The target is an NAD(P)-binding domain-containing protein from the Terrabacteria group, possibly a single domain of it.

Target sequence: MARLRVAVLGLGEAGSAIAQDLLLAGAEVVGFDPVPEKTVPGLLRAQSEAEAAEGASLVLSVNWARVAREVAEKVAPVLRPGQVYADLLSTRQNWGPPL

Starting nanobody, numbered sequentially along the chain: QVQLQESGGGLVQAGGSLRLSCAASGSTSRILISGWYRQAPGKEREFVAGIVSSGVTIYADSVKGRFTISRDNAKNTVYLQMNSLKPEDTAVYYCAVLPLSSIGSIGRGGGLFPYWGQGTQVTVSS

Backbone model:
Amino acid sequence: MARLRVAVLGLGEAGSAIAQDLLLAGAEVVGFDPVPEKTVPGLLRAQSEAEAAEGASLVLSVNWARVAREVAEKVAPVLRPGQVYADLLSTRQNWGPPL
Amino acid sequence: QVQLQESGGGLVQAGGSLRLSCAASGSTSRILISGWYRQAPGKEREFVAGIVSSGVTIYADSVKGRFTISRDNAKNTVYLQMNSLKPEDTAVYYCAVLPLSSIGSIGRGGGLFPYWGQGTQVTVSS
């Protein structure tokens, strides 16, 4: 089975911890945060939310509702059938593509 | 397969406390992410609190300072201690977990959390 590729959008305290746990569990992790210094060891850092999302099986948004809508809008145009977009901090869990 | 059993809900007066439990059975895999969500009548289900396997906790602003999520790894159980309860906290509370063994199957069932409890009612009277 191919390794899971996960995009983590939002690398604050929670997002960074989730990314680190996924890396330790053997997933490939691509991340993005508008603050360039936010990263974790072993994370592949994309230059945008859309870039991070492309090619990921699972796209996790770890942003509060004020930002989460903006992130979803940036990612929606690049989502393909078969990708899962999940917003951990909002009511919209477990929806499939497209947004 | 994982089964989740929620308990600890009930009726309580405003200002009171309740402790919810979510016991996971049927899996020996480490739980990577556990969360509590709630749904009040006529509203969408909303995030309440989460805990990552590293111990990092996440809280919705509406509960921060009043609710505490914790985990007992030996019992495979996640808790939500709810203090200073308000009528606005009235809802059905659901736990959800993402085990390590489920990472490769995320998306096959259409979402992040493959396992949810059936919910426990919390009612806070004024």
């Amino acid at each position: 089975m191919a390794r899971l590729r996960v995009a983590v959008l939002g690398l604050g305290e929670a997002g960074s911890a989730i990314a680190q746990d996924l890396l330790l569990a053997g997933a490939e992790v691509v991340g993005f945060d508008p603050v360039p210094e936010k990263t974790v060891p072993g994370l592949l850092r994309a230059q945008s939310e859309a870039e991070a999302a492309e090619g990921a099986s699972l796209v996790l948004s770890v942003n509060w509702a004020r930002v989460a809508r903006e992130v979803a809008e940036k990612v929606a145009p690049v989502l393909r059938p078969g990708q899962v977009y999940a917003d951990l901090l909002s009511t919209r869990q477990n929806w499939g593509p497209p947004l | 397969q994982v089964q989740l059993q929620e308990s600890g809900g009930g009726l309580v007066q405003a200002g009171g406390s309740l402790r919810l439990s979510c016991a996971a059975s049927g899996s020996t895999s480490r739980i990577l992410i556990s969360g509590w969500y709630r749904q009040a009548p006529g509203k969408e289900r909303e995030f309440v609190a989460g805990i990552v396997s590293s111990g990092v906790t996440i809280y919705a602003d509406s509960v921060k300072g009043r609710f505490t999520i914790s985990r007992d790894n030996a019992k495979n159980t996640v808790y939500l201690q709810m203090n200073s309860l308000k009528p606005e906290d009235t809802a059905v509370y659901y736990c959800a977990v993402l085990p390590l063994s489920s990472i490769g199957s995320i998306g096959r069932g259409g979402g992040l959390f493959p396992y949810w409890g059936q919910g426990t009612q919390v009612t806070v009277s004024s």

Every structure here is computed, and every effect comes from comparing predicted interfaces, so nothing has been measured.

## Step 1: Ile58Glu/Ile106Ser

What happens when isoleucines in the binder's CDR2 and CDR3 turn polar through Ile58Glu/Ile106Ser? The design ranks worse, and the starting nanobody remains the baseline. Ile58 rests against target Ala14 and Trp64, and Ile106 against target Leu58, but the variant cannot be placed reliably. Polar groups probably suit these greasy surfaces poorly, though either replacement could be responsible.

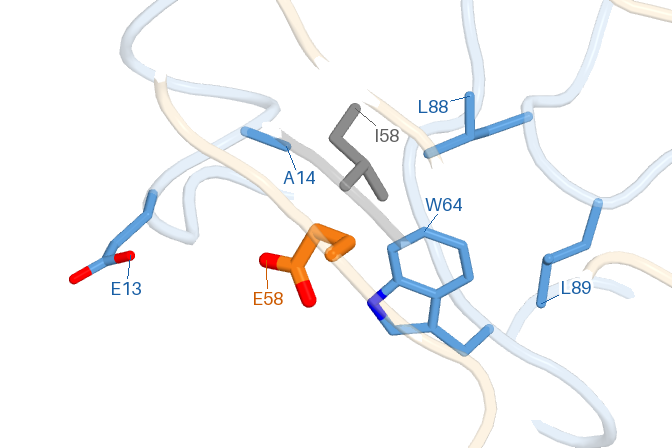
Ile58Glu near target Ala14, Trp64 and Leu89, with the old side chain gray, the new one orange and target residues blue. Dashes in these pictures mark polar contacts in a single prediction; the description keeps to bonds found in a majority of the models.

## Step 2: Leu100Ile

Does moving a side-chain branch in CDR3 matter, as in Leu100Ile? The predicted effect is neutral, so the baseline keeps leucine. Both isomers lie against target Ala25, while binder Ile106 picks up target Val84. The spot seems to accept either hydrophobic shape.

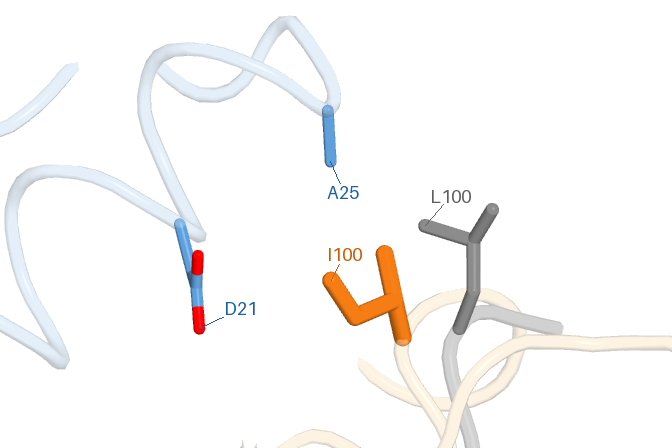
Leu100Ile beside target Asp21 and Ala25.

## Step 3: Tyr59Ser

How does the binder fare when Tyr59Ser removes a ring from CDR2? It ranks about the same, and the replacement is set aside. Tyrosine and serine each only graze target Trp64, so the ring apparently contributes little. Binder Ile106 again reaches target Val84.

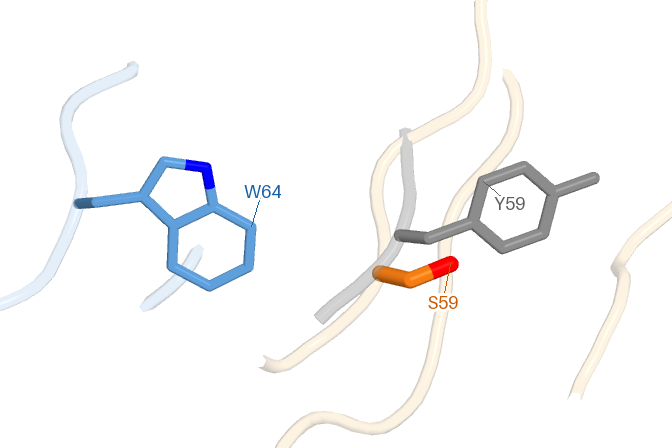
Tyr59Ser beside target Trp64.

## Step 4: Phe113Lys

What does Phe113Lys do by trading a CDR3 ring for a positive charge? It gives a better predicted binder, which becomes the baseline. Phe113 leans on target Leu88, whereas lysine finds no lasting partner.

Around it, binder Leu32 takes over target Ile18 from binder Ile33. Binder Ile106 adds target Ser57 and Val84, and binder Ile103 leaves target Leu4. The benefit may come from the loops resettling, since lysine's own contacts do not explain it.

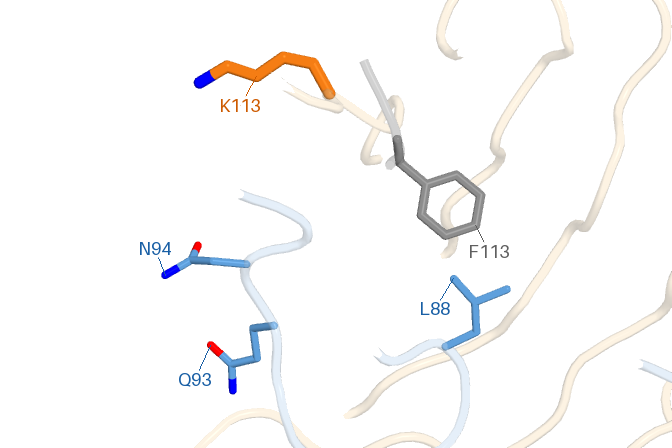
Phe113Lys with target Leu88, Gln93 and Asn94.

## Step 5: Val56Met/Ile106Leu

How do two hydrophobic swaps, Val56Met/Ile106Leu in CDR2 and CDR3, compare with this baseline? The design ranks far worse and is dropped. Val56 sits against target Glu13, and Ile106 against target Ser57, Leu58 and Val84. The variant has no trustworthy docked arrangement. Both original residues branch close to the backbone, a compact shape that may matter here, but the two replacements cannot be separated.

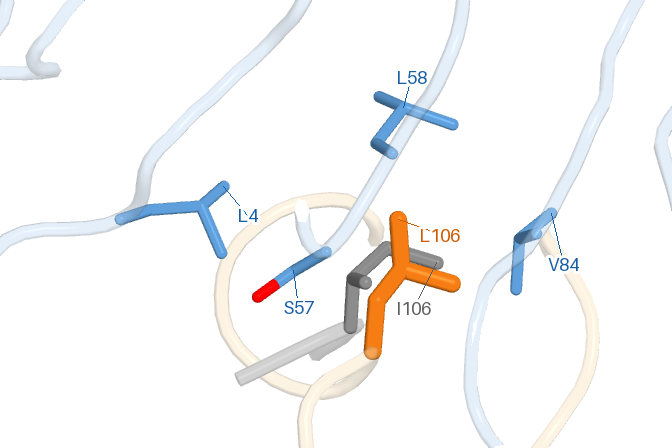
Ile106Leu among target Leu4, Ser57, Leu58 and Val84.

## Step 6: Val52Phe

What follows when Val52Phe enlarges a CDR2 side chain? The result is a poorer predicted binder, so valine stays. Val52 nestles against Ala14, Ala17 and Ile18 on a target helix, and phenylalanine gives up Ala17.

Binder Ile33 gains target Trp95, but binder Leu32 loses target Ile18 and framework Phe47 loses target Trp64. The hydrogen bond from binder Tyr37 to the backbone of target Leu88 also disappears. The ring is probably too bulky to leave the neighboring contacts intact.

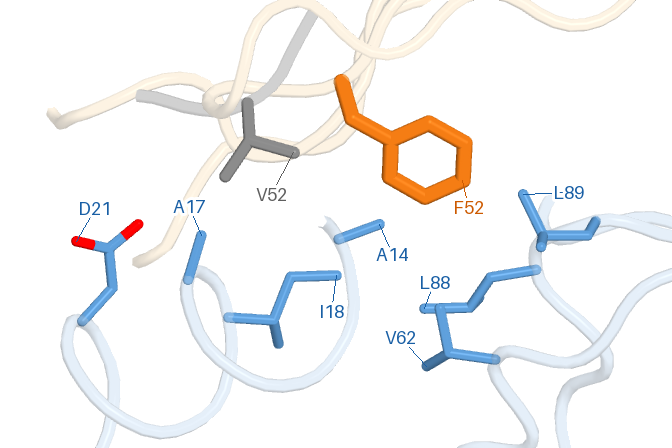
Val52Phe with target Ala14, Ala17, Ile18, Leu88 and Leu89.

## Step 7: Val52Tyr

Does a hydroxyl on that ring, as in Val52Tyr, make a difference? This too is predicted to destabilize the complex, and the baseline stands. Tyrosine keeps target Ala14 and Ile18, reaches target Leu88 and Leu89, and hydrogen-bonds to their backbone. Yet the binder repositions, losing Ala17 and the same Leu32, Tyr37 and Phe47 contacts as with phenylalanine. Both rings suggest that fit matters more here than added contacts.

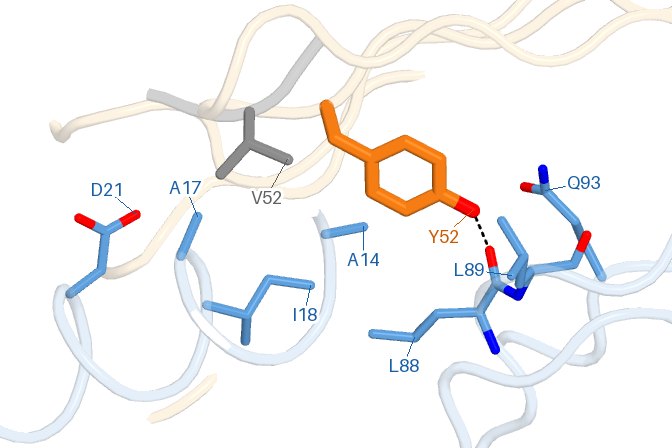
Val52Tyr with target Ala14, Ala17, Ile18, Leu88 and Leu89.

## Step 8: Leu98Asp

What is the effect of putting an acid into CDR3 with Leu98Asp? The predicted effect is strongly negative, and leucine is retained. Leu98 lies against target Trp95, while aspartate forms a salt bridge with target Arg92. The binder settles differently, bringing its Tyr37 and Trp116 to Arg92 and breaking the salt bridge between its Arg30 and target Asp21. The new charge pair apparently cannot repay the loss of both an existing one and a hydrophobic contact.

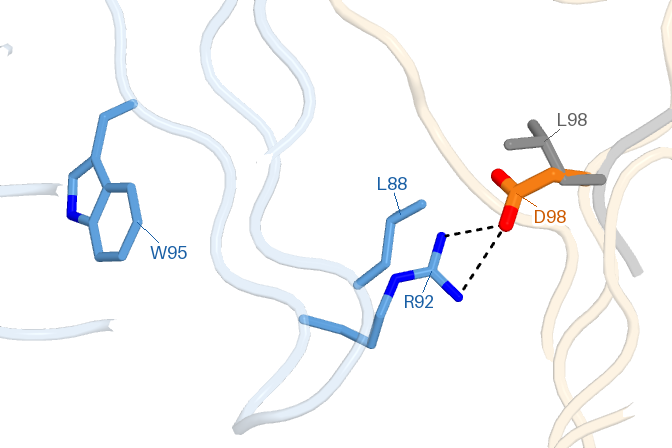
Leu98Asp with target Leu88, Arg92 and Trp95.

## Step 9: Ser54Ala/Leu100Ala

Where does Ser54Ala/Leu100Ala, with an alanine each in CDR2 and CDR3, leave the design? It ranks worse and is not kept. Position 54 only skims target Ala17 either way, but Ala100 scarcely reaches target Ala25, which leucine covers.

The binder's Leu32, Tyr37 and Phe47 lose the same contacts as in step 6, although its Glu44 gains a salt bridge with target Arg92. Lost bulk at 100 is a plausible cause, but neither replacement is tested alone.

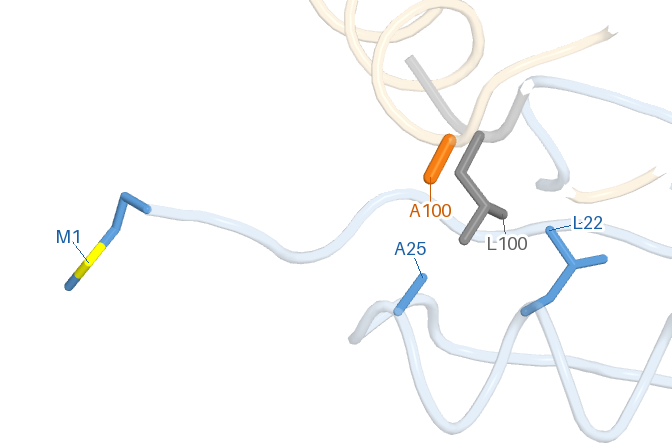
Leu100Ala with target Met1, Leu22 and Ala25.

## Step 10: Leu112Trp/Pro114Glu

What comes of adding a large ring and an acid to CDR3 through Leu112Trp/Pro114Glu? The pair is predicted to stabilize the complex, and both enter the baseline. The old and new residues at both positions touch target Trp95, but Trp112 also spreads over Leu58, Val84 and Ala86 on the target's strands. Binder Leu32 lets go of target Ile18. A broad ring plausibly suits this hydrophobic sheet, though Glu114 may share the credit.

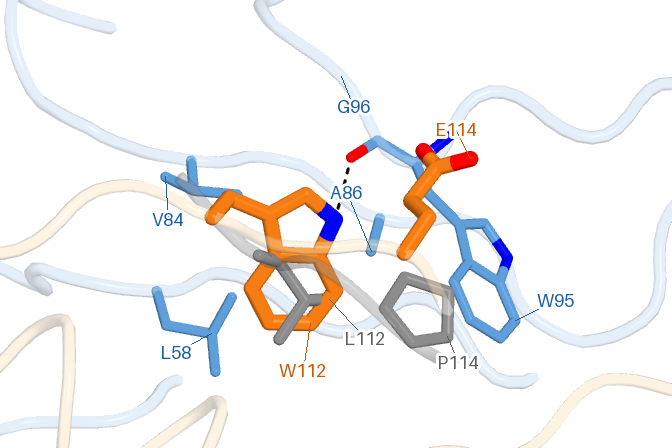
Leu112Trp/Pro114Glu with target Leu58, Val84, Ala86 and Trp95.

## Step 11: Ile33Leu/Tyr59Ser

What happens when Ile33Leu in CDR1 accompanies the earlier serine replacement, giving Ile33Leu/Tyr59Ser? This is a far better predicted binder, and it becomes the baseline. Ile33 only brushes target Ile18 and Leu88, whereas leucine sits firmly against Leu88. Binder Leu32 gains target Leu22, and binder Ile106 loses target Leu58.

Position 59 remains marginal to target Trp64. Because Tyr59Ser alone was neutral, leucine's fit is the likelier cause, although that test used an earlier baseline.

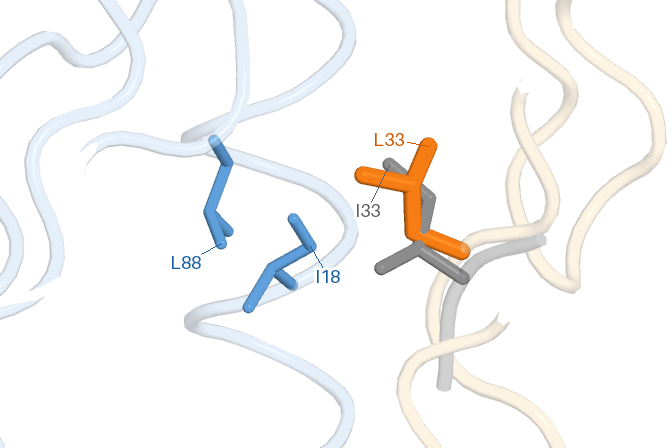
Ile33Leu beside target Ile18 and Leu88.

## Step 12: Trp112Ile/Glu114Pro

How does CDR3 respond to a smaller residue and a restored proline in Trp112Ile/Glu114Pro? The design ranks far worse, leaving the baseline unchanged. Isoleucine holds target Leu58 but gives up Val84 and Ala86. Proline returns to target Trp95, whereas glutamate hovers by target Arg92, Gln93 and Asn94.

The binder moves, and its Leu98 trades target Leu88 for Trp95. This supports the value of Trp112 and Glu114 as a pair, without showing which matters more.

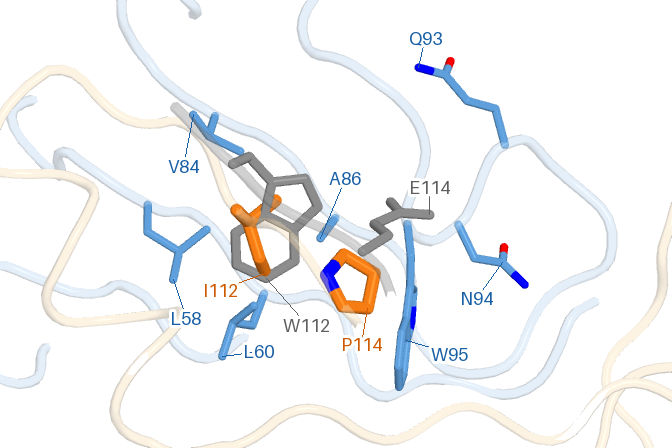
Trp112Ile/Glu114Pro with target Leu58, Val84, Ala86, Gln93, Asn94 and Trp95.

## Step 13: Glu114Asp

Does shortening the CDR3 acid by one carbon, Glu114Asp, change anything? The predicted effect is negative, so glutamate stays. Aspartate loses the faint contact with target Arg92, Gln93 and Asn94, even as binder Val52 gains target Ile18 and binder Ile106 regains target Leu58. With the charge unchanged, reach may be what counts, though such light contacts explain the result only weakly.

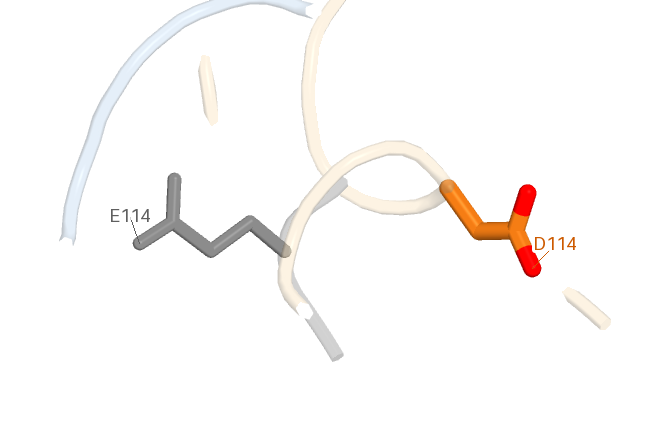
Glu114Asp, with the old binder laid onto the new pose and no target residue near enough to draw.

## Step 14: Gly104Thr

What does Gly104Thr do by giving a CDR3 glycine a side chain? The variant is an equally good predicted binder and is not adopted. Glycine just grazes target Met1, and threonine makes no consistent contact. The position seems peripheral to the interface.

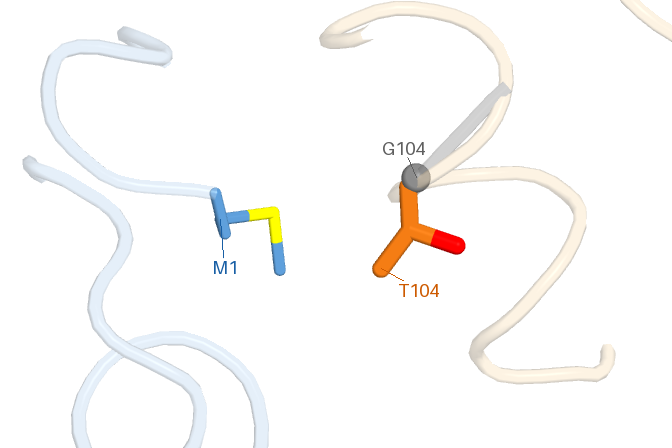
Gly104Thr near target Met1.

## Step 15: Arg30Gln/Ile58Arg

What if Arg30Gln/Ile58Arg moves a positive charge from CDR1 to CDR2? The design is predicted to destabilize the complex greatly and is discarded. In the baseline, Arg30 forms a salt bridge with target Asp21, and Ile58 fits among target Ala14, Trp64 and Leu89. The variant has no dependable placement. Removing a charge pair and putting a charge into a hydrophobic patch could each be costly.

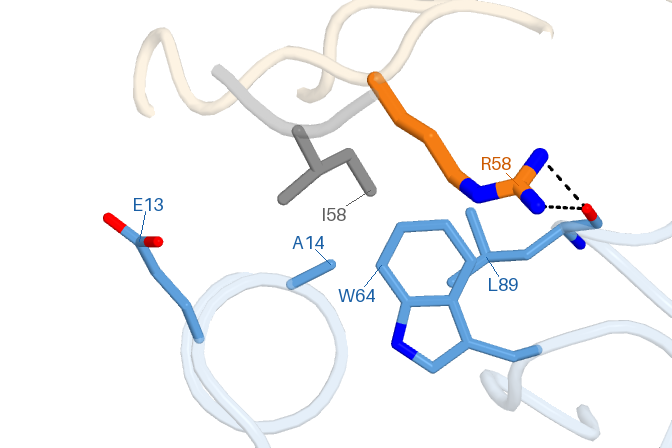
Ile58Arg with target Glu13, Ala14, Trp64 and Leu89.

## Step 16: Ile58Val/Glu114Phe

How does Ile58Val/Glu114Phe fare, with a shorter CDR2 side chain and a ring in place of the CDR3 acid? It is a far poorer predicted binder, and the baseline holds. Valine keeps target Trp64 but no longer reaches Ala14 or Leu89, and Phe114 finds no stable partner. Binder Val52 exchanges target Ala17 for Ile18, and binder Leu98 loses target Leu88. Valine may underfill its site, but the loss of glutamate could also contribute.

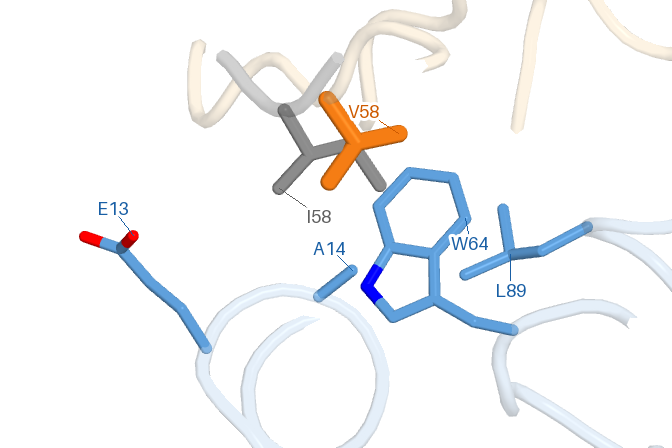
Ile58Val with target Glu13, Ala14, Trp64 and Leu89.

## Step 17: Ile58Tyr

What does a ring at that CDR2 position do on its own, in Ile58Tyr? The design ranks far worse, so isoleucine remains. Tyrosine retains target Trp64 and Leu89 and hydrogen-bonds to the backbone of target Leu88. However, it loses target Ala14, and binder Leu98 parts from Leu88. Every variant altered at 58 ranks lower, which suggests a site matched to isoleucine's size and nonpolar character.

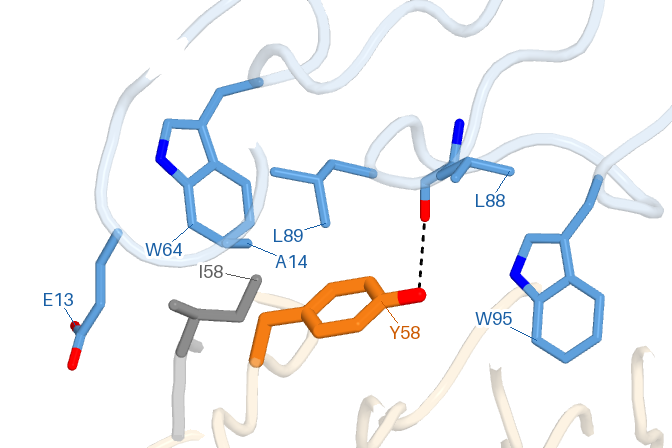
Ile58Tyr with target Ala14, Trp64, Leu88 and Leu89.

## What this target favors

The best design comes from step 11. It carries Ile33Leu/Tyr59Ser/Leu112Trp/Phe113Lys/Pro114Glu, ranks far better than the start and has a confidently predicted interface.

Final sequence: QVQLQESGGGLVQAGGSLRLSCAASGSTSRILLSGWYRQAPGKEREFVAGIVSSGVTISADSVKGRFTISRDNAKNTVYLQMNSLKPEDTAVYYCAVLPLSSIGSIGRGGGWKEYWGQGTQVTVSS

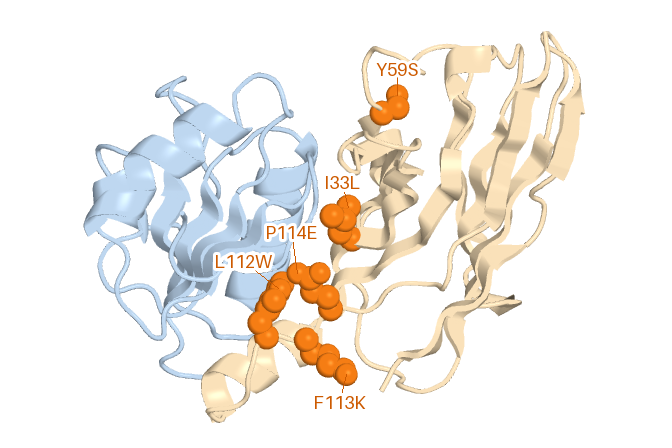
The final complex, with the target pale blue, the binder pale orange and side chains that differ from the start as orange spheres.

The predictions favor a largely hydrophobic interface with closely fitted side chains. On the binder, that means compact Val52 against target Ala14 and Ala17, Ile58 among target Ala14, Trp64 and Leu89, and leucines at 33 and 98 against target Leu88. Broad Trp112 covers target Leu58, Val84 and Ala86, and either leucine or isoleucine serves at 100, beside target Ala25.

Polar contacts frame this core. Binder Arg30 and Ser53 engage target Asp21, and binder Tyr37 bonds to the backbone of target Leu88. Lysine is preferred to phenylalanine at binder position 113, and glutamate to aspartate at 114, although neither makes a firm contact. Binder positions 59 and 104 tolerate the replacements tried.

The predictions argue against rings at binder positions 52 and 58 and an acid at 98. Less directly, from paired replacements, they discourage charge at 58, smaller residues at 58, 100 or 112, and changes to Val56 or Ile106. Here, a new hydrogen bond or salt bridge is not predicted to pay off when it displaces contacts that already fit.